# Designing a nanobody against a Rhabditida RGS domain-containing protein

The target, an RGS domain-containing protein from Rhabditida: MVVCCFGHFLKGEFSDENVDFWIECEEFRKMKEGKKSTIQKAHSIYNKYIAEQSPKEVNLDSDTRAATKAALENGAKPNMFSLAQTRIEQLMAKDSYRRFFKIKIIPGSINK

The starting nanobody, numbered sequentially: EVQLVESGGGLVQAGGSLRLSCVASGITIETHLMAWYRQPPGNERDWVATIYGERPLYADSVKGRFTVSRDNAKNTLYLQMNSLEPEDTATYYCWDHKNRIWGQGTLVTVSS

Backbone model:
Amino acid sequence: MVVCCFGHFLKGEFSDENVDFWIECEEFRKMKEGKKSTIQKAHSIYNKYIAEQSPKEVNLDSDTRAATKAALENGAKPNMFSLAQTRIEQLMAKDSYRRFFKIKIIPGSINK
Amino acid sequence: EVQLVESGGGLVQAGGSLRLSCVASGITIETHLMAWYRQPPGNERDWVATIYGERPLYADSVKGRFTVSRDNAKNTLYLQMNSLEPEDTATYYCWDHKNRIWGQGTLVTVSS
């Protein structure tokens, strides 16, 4: 039933994983290249948001996932998440509004 | 206790401008992702704009017309709305992503 998914949108859970990922990418840009903590953080972000079946997996195409994995293996530079982050920005700018109008759920449904 | 209080809504002719304010208490908005949403009459809440650090993001429908900003000294989030259209008529809500808290809303009516 689409109604339960509708409740998530109504409680301001609009794209929670997308926004959380975006925030972590912004903070990662500020980290110093080459530090062990930076590399560990890059792996943490990847495993939380980008790896398939990850706990907060964001909606990315396979090419973007592969490019990000390759960048992780190539030293975890501060801009390694930029492509994925841009894709998520585009999704939020377009799809969130259009999903409300294209979601075939009954407006004003319970659990709001 | 976290509270968000919007103001600045009103009636304006198409093509006009308004500036909305959201005064926050119980948080320091400088370190939070803050957002504006709007709910047109008879419709669901739609995302409008987000600001985190020095980086604003906008929905495609308002890009180039609306500007989100904040005054950290006043702990206040702003939405400058220019070139208003009747389709911008909605109740506008302030959102604190970290605490998942909404303001009470401020009504904007754009007449043709």

All structures and binding outcomes here are predicted by computation, and none has been measured.

## Binder positions 59 and 33

The binder's A59, in CDR2, only grazes target A93. Does the A59F variant bind more tightly than the starting design, our initial baseline? No, predicted binding is essentially unchanged. The pose shifts and the ring rests against target D95, but a nonpolar ring probably gains little from an acidic neighbor.

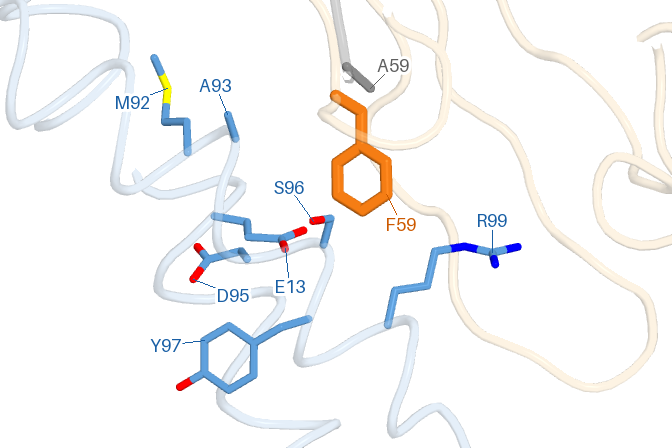
A59F near target A93 and D95, with the old side chain gray, the new one orange and target residues blue. Only one of the repeated predictions is pictured each time, with dashes for its possible hydrogen bonds; the text follows the consensus of the predictions, so the two can differ.

If that alanine is replaced through A59K instead, does binding remain the same? No, it is predicted to increase, and this variant becomes the baseline. Lysine hydrogen-bonds to the backbone of target K94 and lies against D95, while a shift in pose brings binder L33 onto target W22. Lysine's reach and hydrogen-bonding tip probably suit this polar spot.

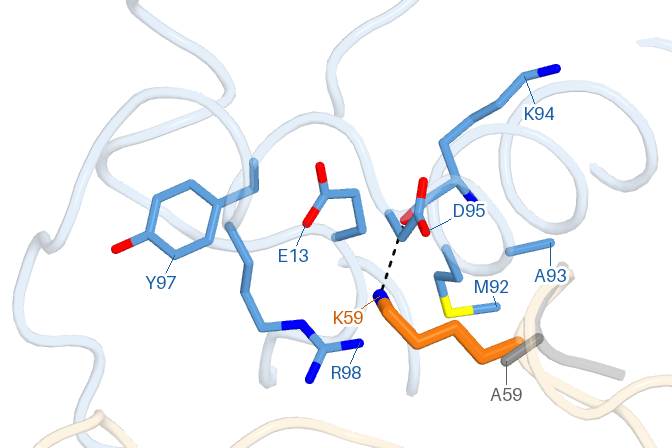
A59K near target A93, K94 and D95.

In CDR1, binder L33 contacts target V19, W22 and I23. Would L33I hurt the binder's grip? Yes, predicted binding weakens sharply. Isoleucine keeps only I23, and the binder shifts, gaining contacts elsewhere but losing others with target V19 and I23. Branching close to the backbone may prevent it from spanning this hydrophobic patch.

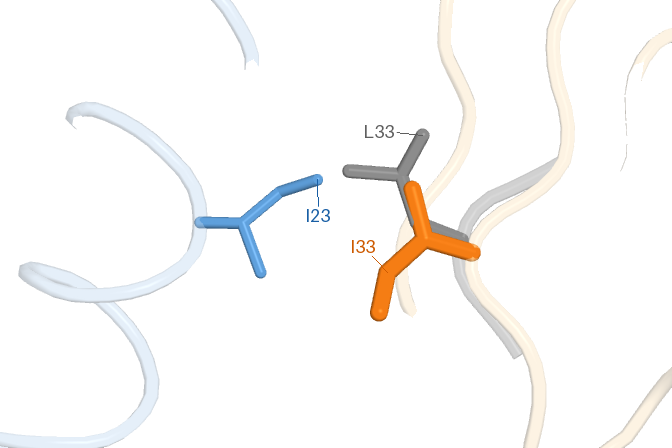
L33I near target I23, with the old binder laid onto the new pose.

## CDR2 and the target's glutamates

Binder R55 lies against target W22 and forms salt bridges with E26 and E89, despite the like charge of nearby R29. Binder W95, in CDR3, has no steady target contact. Does R55K + W95T bind more tightly than the baseline? No, predicted binding is weaker. Lysine keeps W22 and both bridges, and threonine makes no lasting contact. However, the pose shifts, binder R100 loses a salt bridge with target D20, and binder D46 nears the like-charged target D95. Either swap could be responsible.

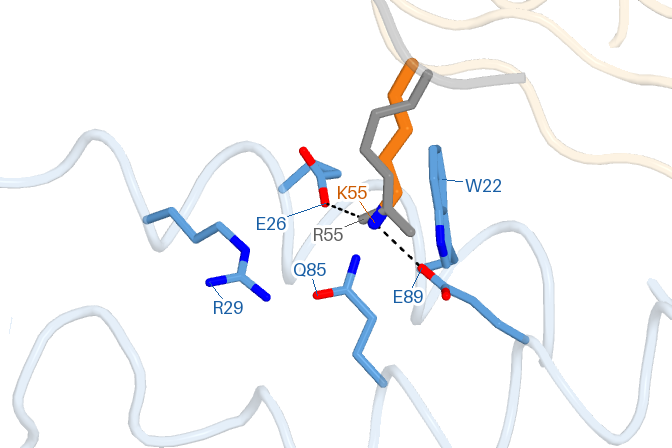
R55K near target W22, E26, R29 and E89.

If R55P alone replaces that doubly bridged arginine, does binding remain the same? No, it is expected to decrease. Proline has no steady hold on the target, and new contacts with target F14 and D16 in the shifted pose apparently cannot make up for the lost charge pairing.

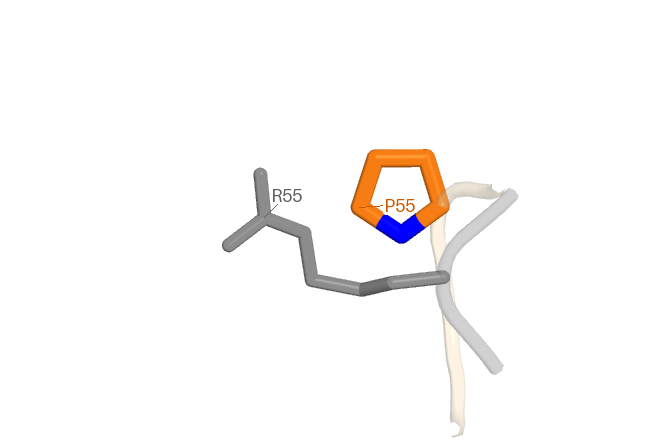
R55P, with the old binder laid onto the new pose and no target residue close enough to draw.

Would R55F, which puts an aromatic ring in the same arginine's place, hurt the grip? Yes, the prediction is far worse, and no reliable pose emerges. Contacts therefore cannot be read, but phenylalanine has no charge to offer the target's two glutamates.

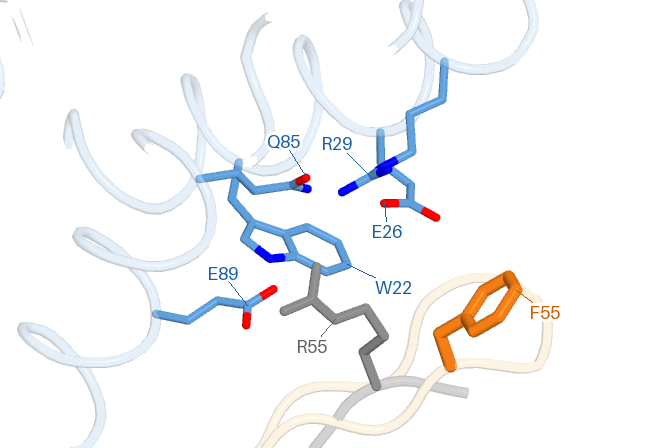
R55F near target W22, E26 and E89.

## CDR3 and the target's aspartates

Binder H97 touches target D16 and V19 and hydrogen-bonds to D20. Does H97I bind more tightly than the baseline? No, predicted binding is much weaker, and the binder cannot be placed with confidence. Isoleucine cannot donate a side-chain hydrogen bond to D20, which may explain the loss.

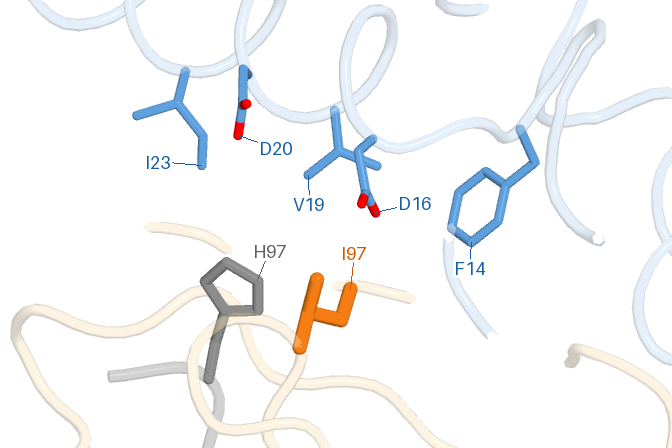
H97I near target D16, V19 and D20.

Binder K59 bonds to the backbone of target K94 and rests on D95. If K59M is the only difference, does binding remain the same? No, it falls in the prediction. Methionine contacts target R98 instead, and the shift separates binder L33 from target W22 and binder R100 from target D20. Methionine has similar length, so lysine's charged tip probably matters.

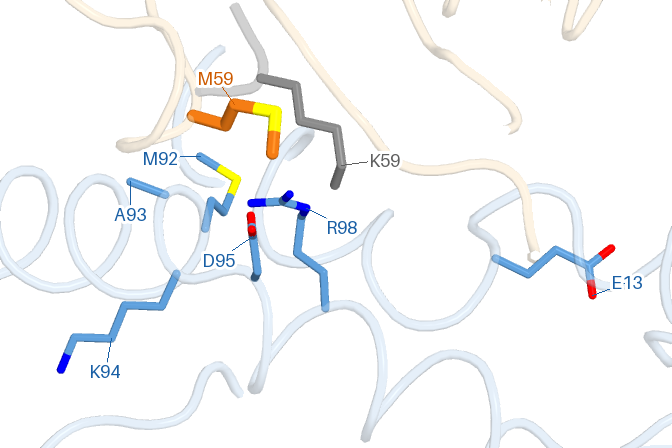
K59M near target K94, D95 and R98.

Binder W95 has no steady partner on the target. Would W95T by itself hurt the grip? Yes, it is predicted to weaken binding. Threonine has no partner either, yet the pose moves and binder R100 loses its bridge to target D20. The tryptophan may support CDR3's shape, and this swap could account for the earlier R55K + W95T result.

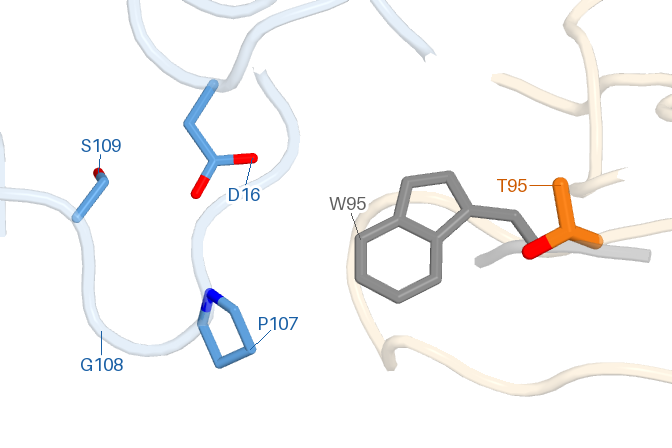
W95T near target D16, P107 and G108.

Does H97V, a smaller replacement for the histidine that bonds to target D20, bind more tightly than the baseline? No, the computed outcome is far worse, with no trustworthy pose. Two branched, nonpolar residues now fare alike, suggesting that histidine's polar ring is important here.

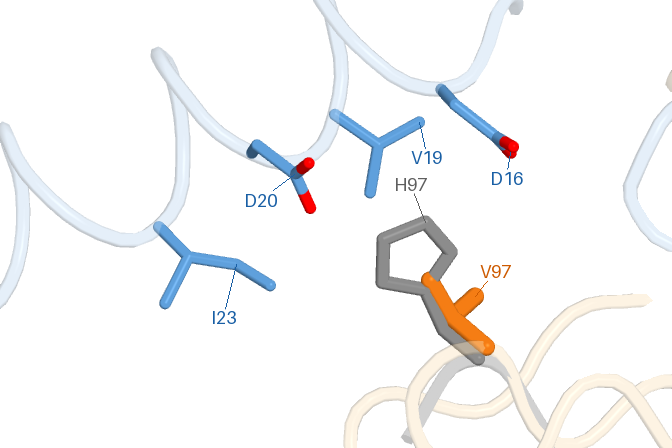
H97V near target D16, V19, D20 and I23.

## Along CDR2 and into CDR3

Binder P56 makes no lasting target contact. If P56T is the only difference, does binding remain the same? No, predicted binding increases, so P56T joins A59K in the baseline. The pose shifts, but threonine also stays clear of the target, so contacts do not explain the gain. Removing proline's constraint may let CDR2 settle better.

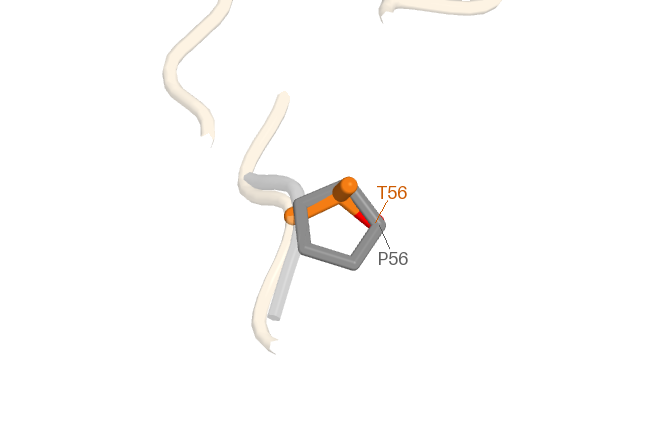
P56T, with the old binder laid onto the new pose and no target residue close enough to draw.

Binder K59 now bonds to the backbones of both target K94 and Y97 and still touches D95. Would K59N hurt the grip? Yes, binding is expected to weaken. Asparagine merely brushes target M92 and A93, and the drop comes despite a new bridge from binder R100 to target D16. Although polar, asparagine seems too short to stand in for lysine.

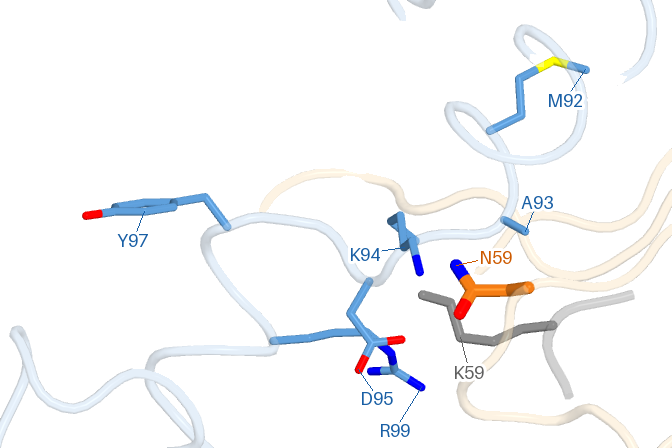
K59N near target M92, A93, K94 and Y97.

Binder L57 sits against target W22 and E89, while binder K59 makes its two backbone bonds. Does L57F + K59I bind more tightly than the baseline? No, predicted binding is far weaker. In a shifted pose, phenylalanine keeps W22 and trades E89 for M92, while isoleucine touches only D95. The lost hydrogen bonds are a plausible cause, but the bulkier ring may contribute.

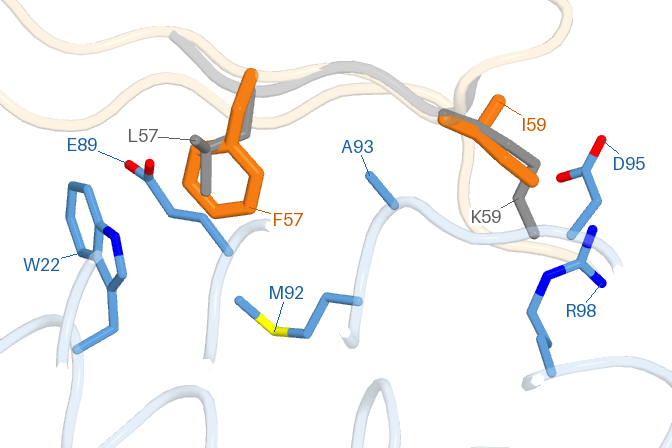
L57F + K59I near target W22, E89, M92 and D95, with the old binder laid onto the new pose.

Binder N99, in CDR3, just skims target K11. If N99L is the only difference, does binding remain the same? Yes, in the prediction it roughly does, and the baseline stands. The pose shifts and leucine finds no steady partner, so this position appears peripheral.

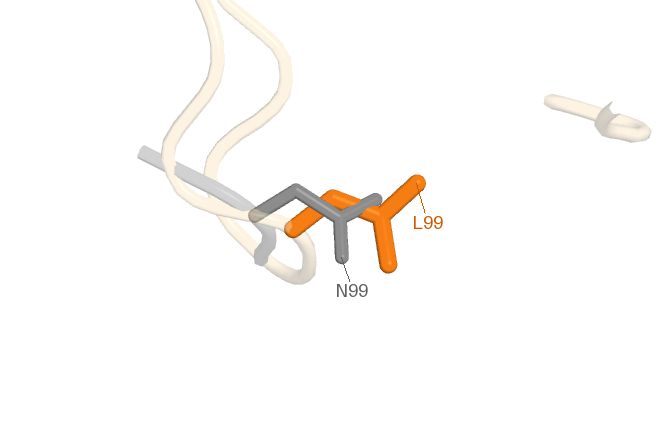
N99L, with no target residue close enough to draw.

Binder R55 bridges target E26 and E89, and both it and binder L57 lean on target W22. Would R55K + L57I hurt the grip? Yes, modelled binding weakens. Lysine keeps W22 and E26 but loses E89, isoleucine loses W22, and binder K59 lets go of target Y97. Even these conservative swaps seem to loosen CDR2's fit, though their effects cannot be separated.

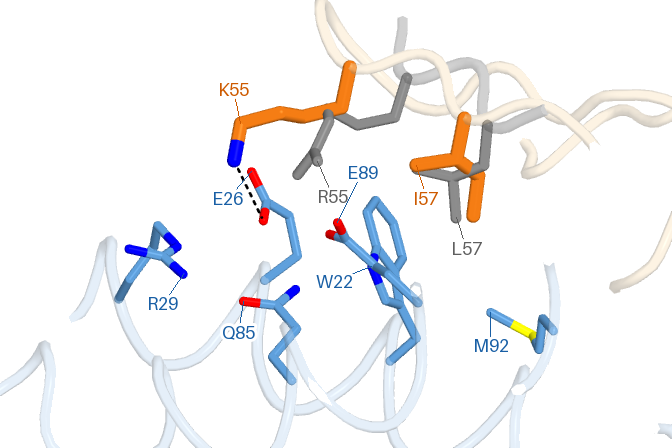
R55K + L57I near target W22, E26 and E89.

## The hydrophobic patch and its acidic borders

Binder L33 covers target V19, W22 and I23, while binder T50 has no steady target contact. Does L33F + T50S bind more tightly than the baseline? Yes, it is predicted to, and both swaps are carried forward. Phenylalanine keeps all three partners, serine has none, and binder H97 gains contact with target I23. The ring may fill the patch better, or serine may make room, but neither swap is tested alone.

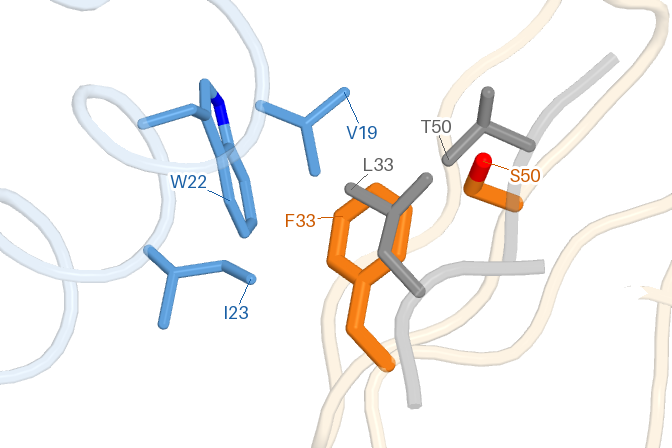
L33F + T50S near target V19, W22 and I23.

Binder R55 pairs with target E26 and E89, and binder R100 with target D20. If R55L + R100Y is the only change, does binding remain the same? No, predicted binding drops steeply. Leucine rests on target W22 and E26, and tyrosine on G12 and F14, but the salt bridges from both positions disappear. Packing apparently cannot replace this charge pairing, although each swap's share is unknown.

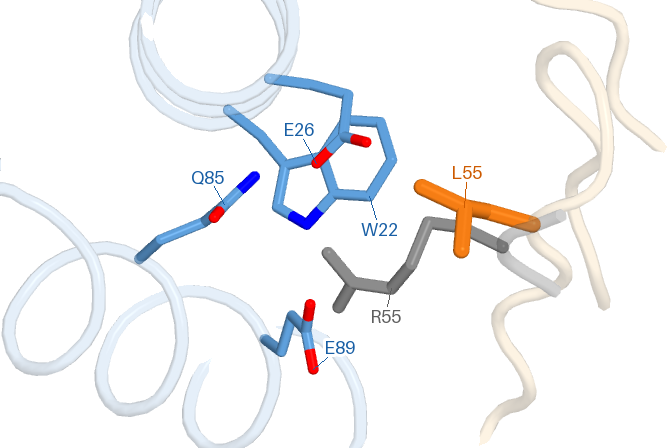
R55L near target W22, E26 and E89.

Binder F33 spans the hydrophobic patch, and binder R100 bridges target D20. Would F33G + R100G hurt the grip? Yes, weaker binding is predicted. G33 hardly reaches target I23, and G100 holds nothing. Binder Y52 also loses target I23 and its hydrogen bond to E27, while binder Y37 gains target D16. Removing either side chain could explain the decline.

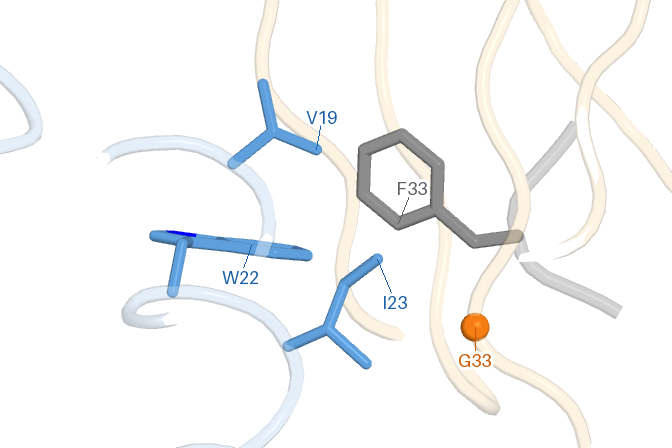
F33G near target V19, W22 and I23.

## What the target wants

The best design carries L33F + T50S + P56T + A59K and is predicted to bind far better than the start, with a confidently modelled interface.

Its sequence: EVQLVESGGGLVQAGGSLRLSCVASGITIETHFMAWYRQPPGNERDWVASIYGERTLYKDSVKGRFTVSRDNAKNTLYLQMNSLEPEDTATYYCWDHKNRIWGQGTLVTVSS

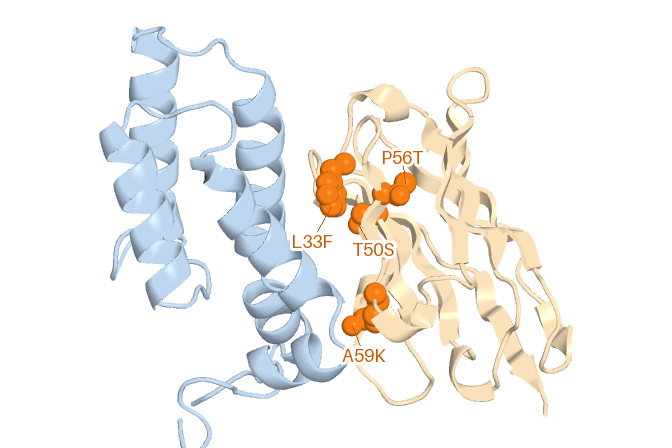
The whole final complex, with the target pale blue, the binder pale orange and side chains that differ from the start as orange spheres.

The predictions favor a binder that covers the target's V19, W22 and I23 with hydrophobic side chains and meets the surrounding acids with charges and hydrogen bonds. Binder F33, accompanied by S50, covers that patch with help from L57 and from Y52, which also bonds to target E27 but is never varied.

Around the patch, the predictions favor arginine at binder position 55 for target E26 and E89, histidine at 97 for target D20, and lysine at 59 for the target K94 backbone. Binder R100 also pairs with target D20, though no single swap tests it. Away from direct contact, threonine is preferred to proline at binder position 56 and tryptophan to threonine at 95, while 99 tolerates leucine.

They argue against isoleucine at binder position 33, nonpolar replacements at 55 or 97, and shorter or uncharged substitutes for lysine at 59.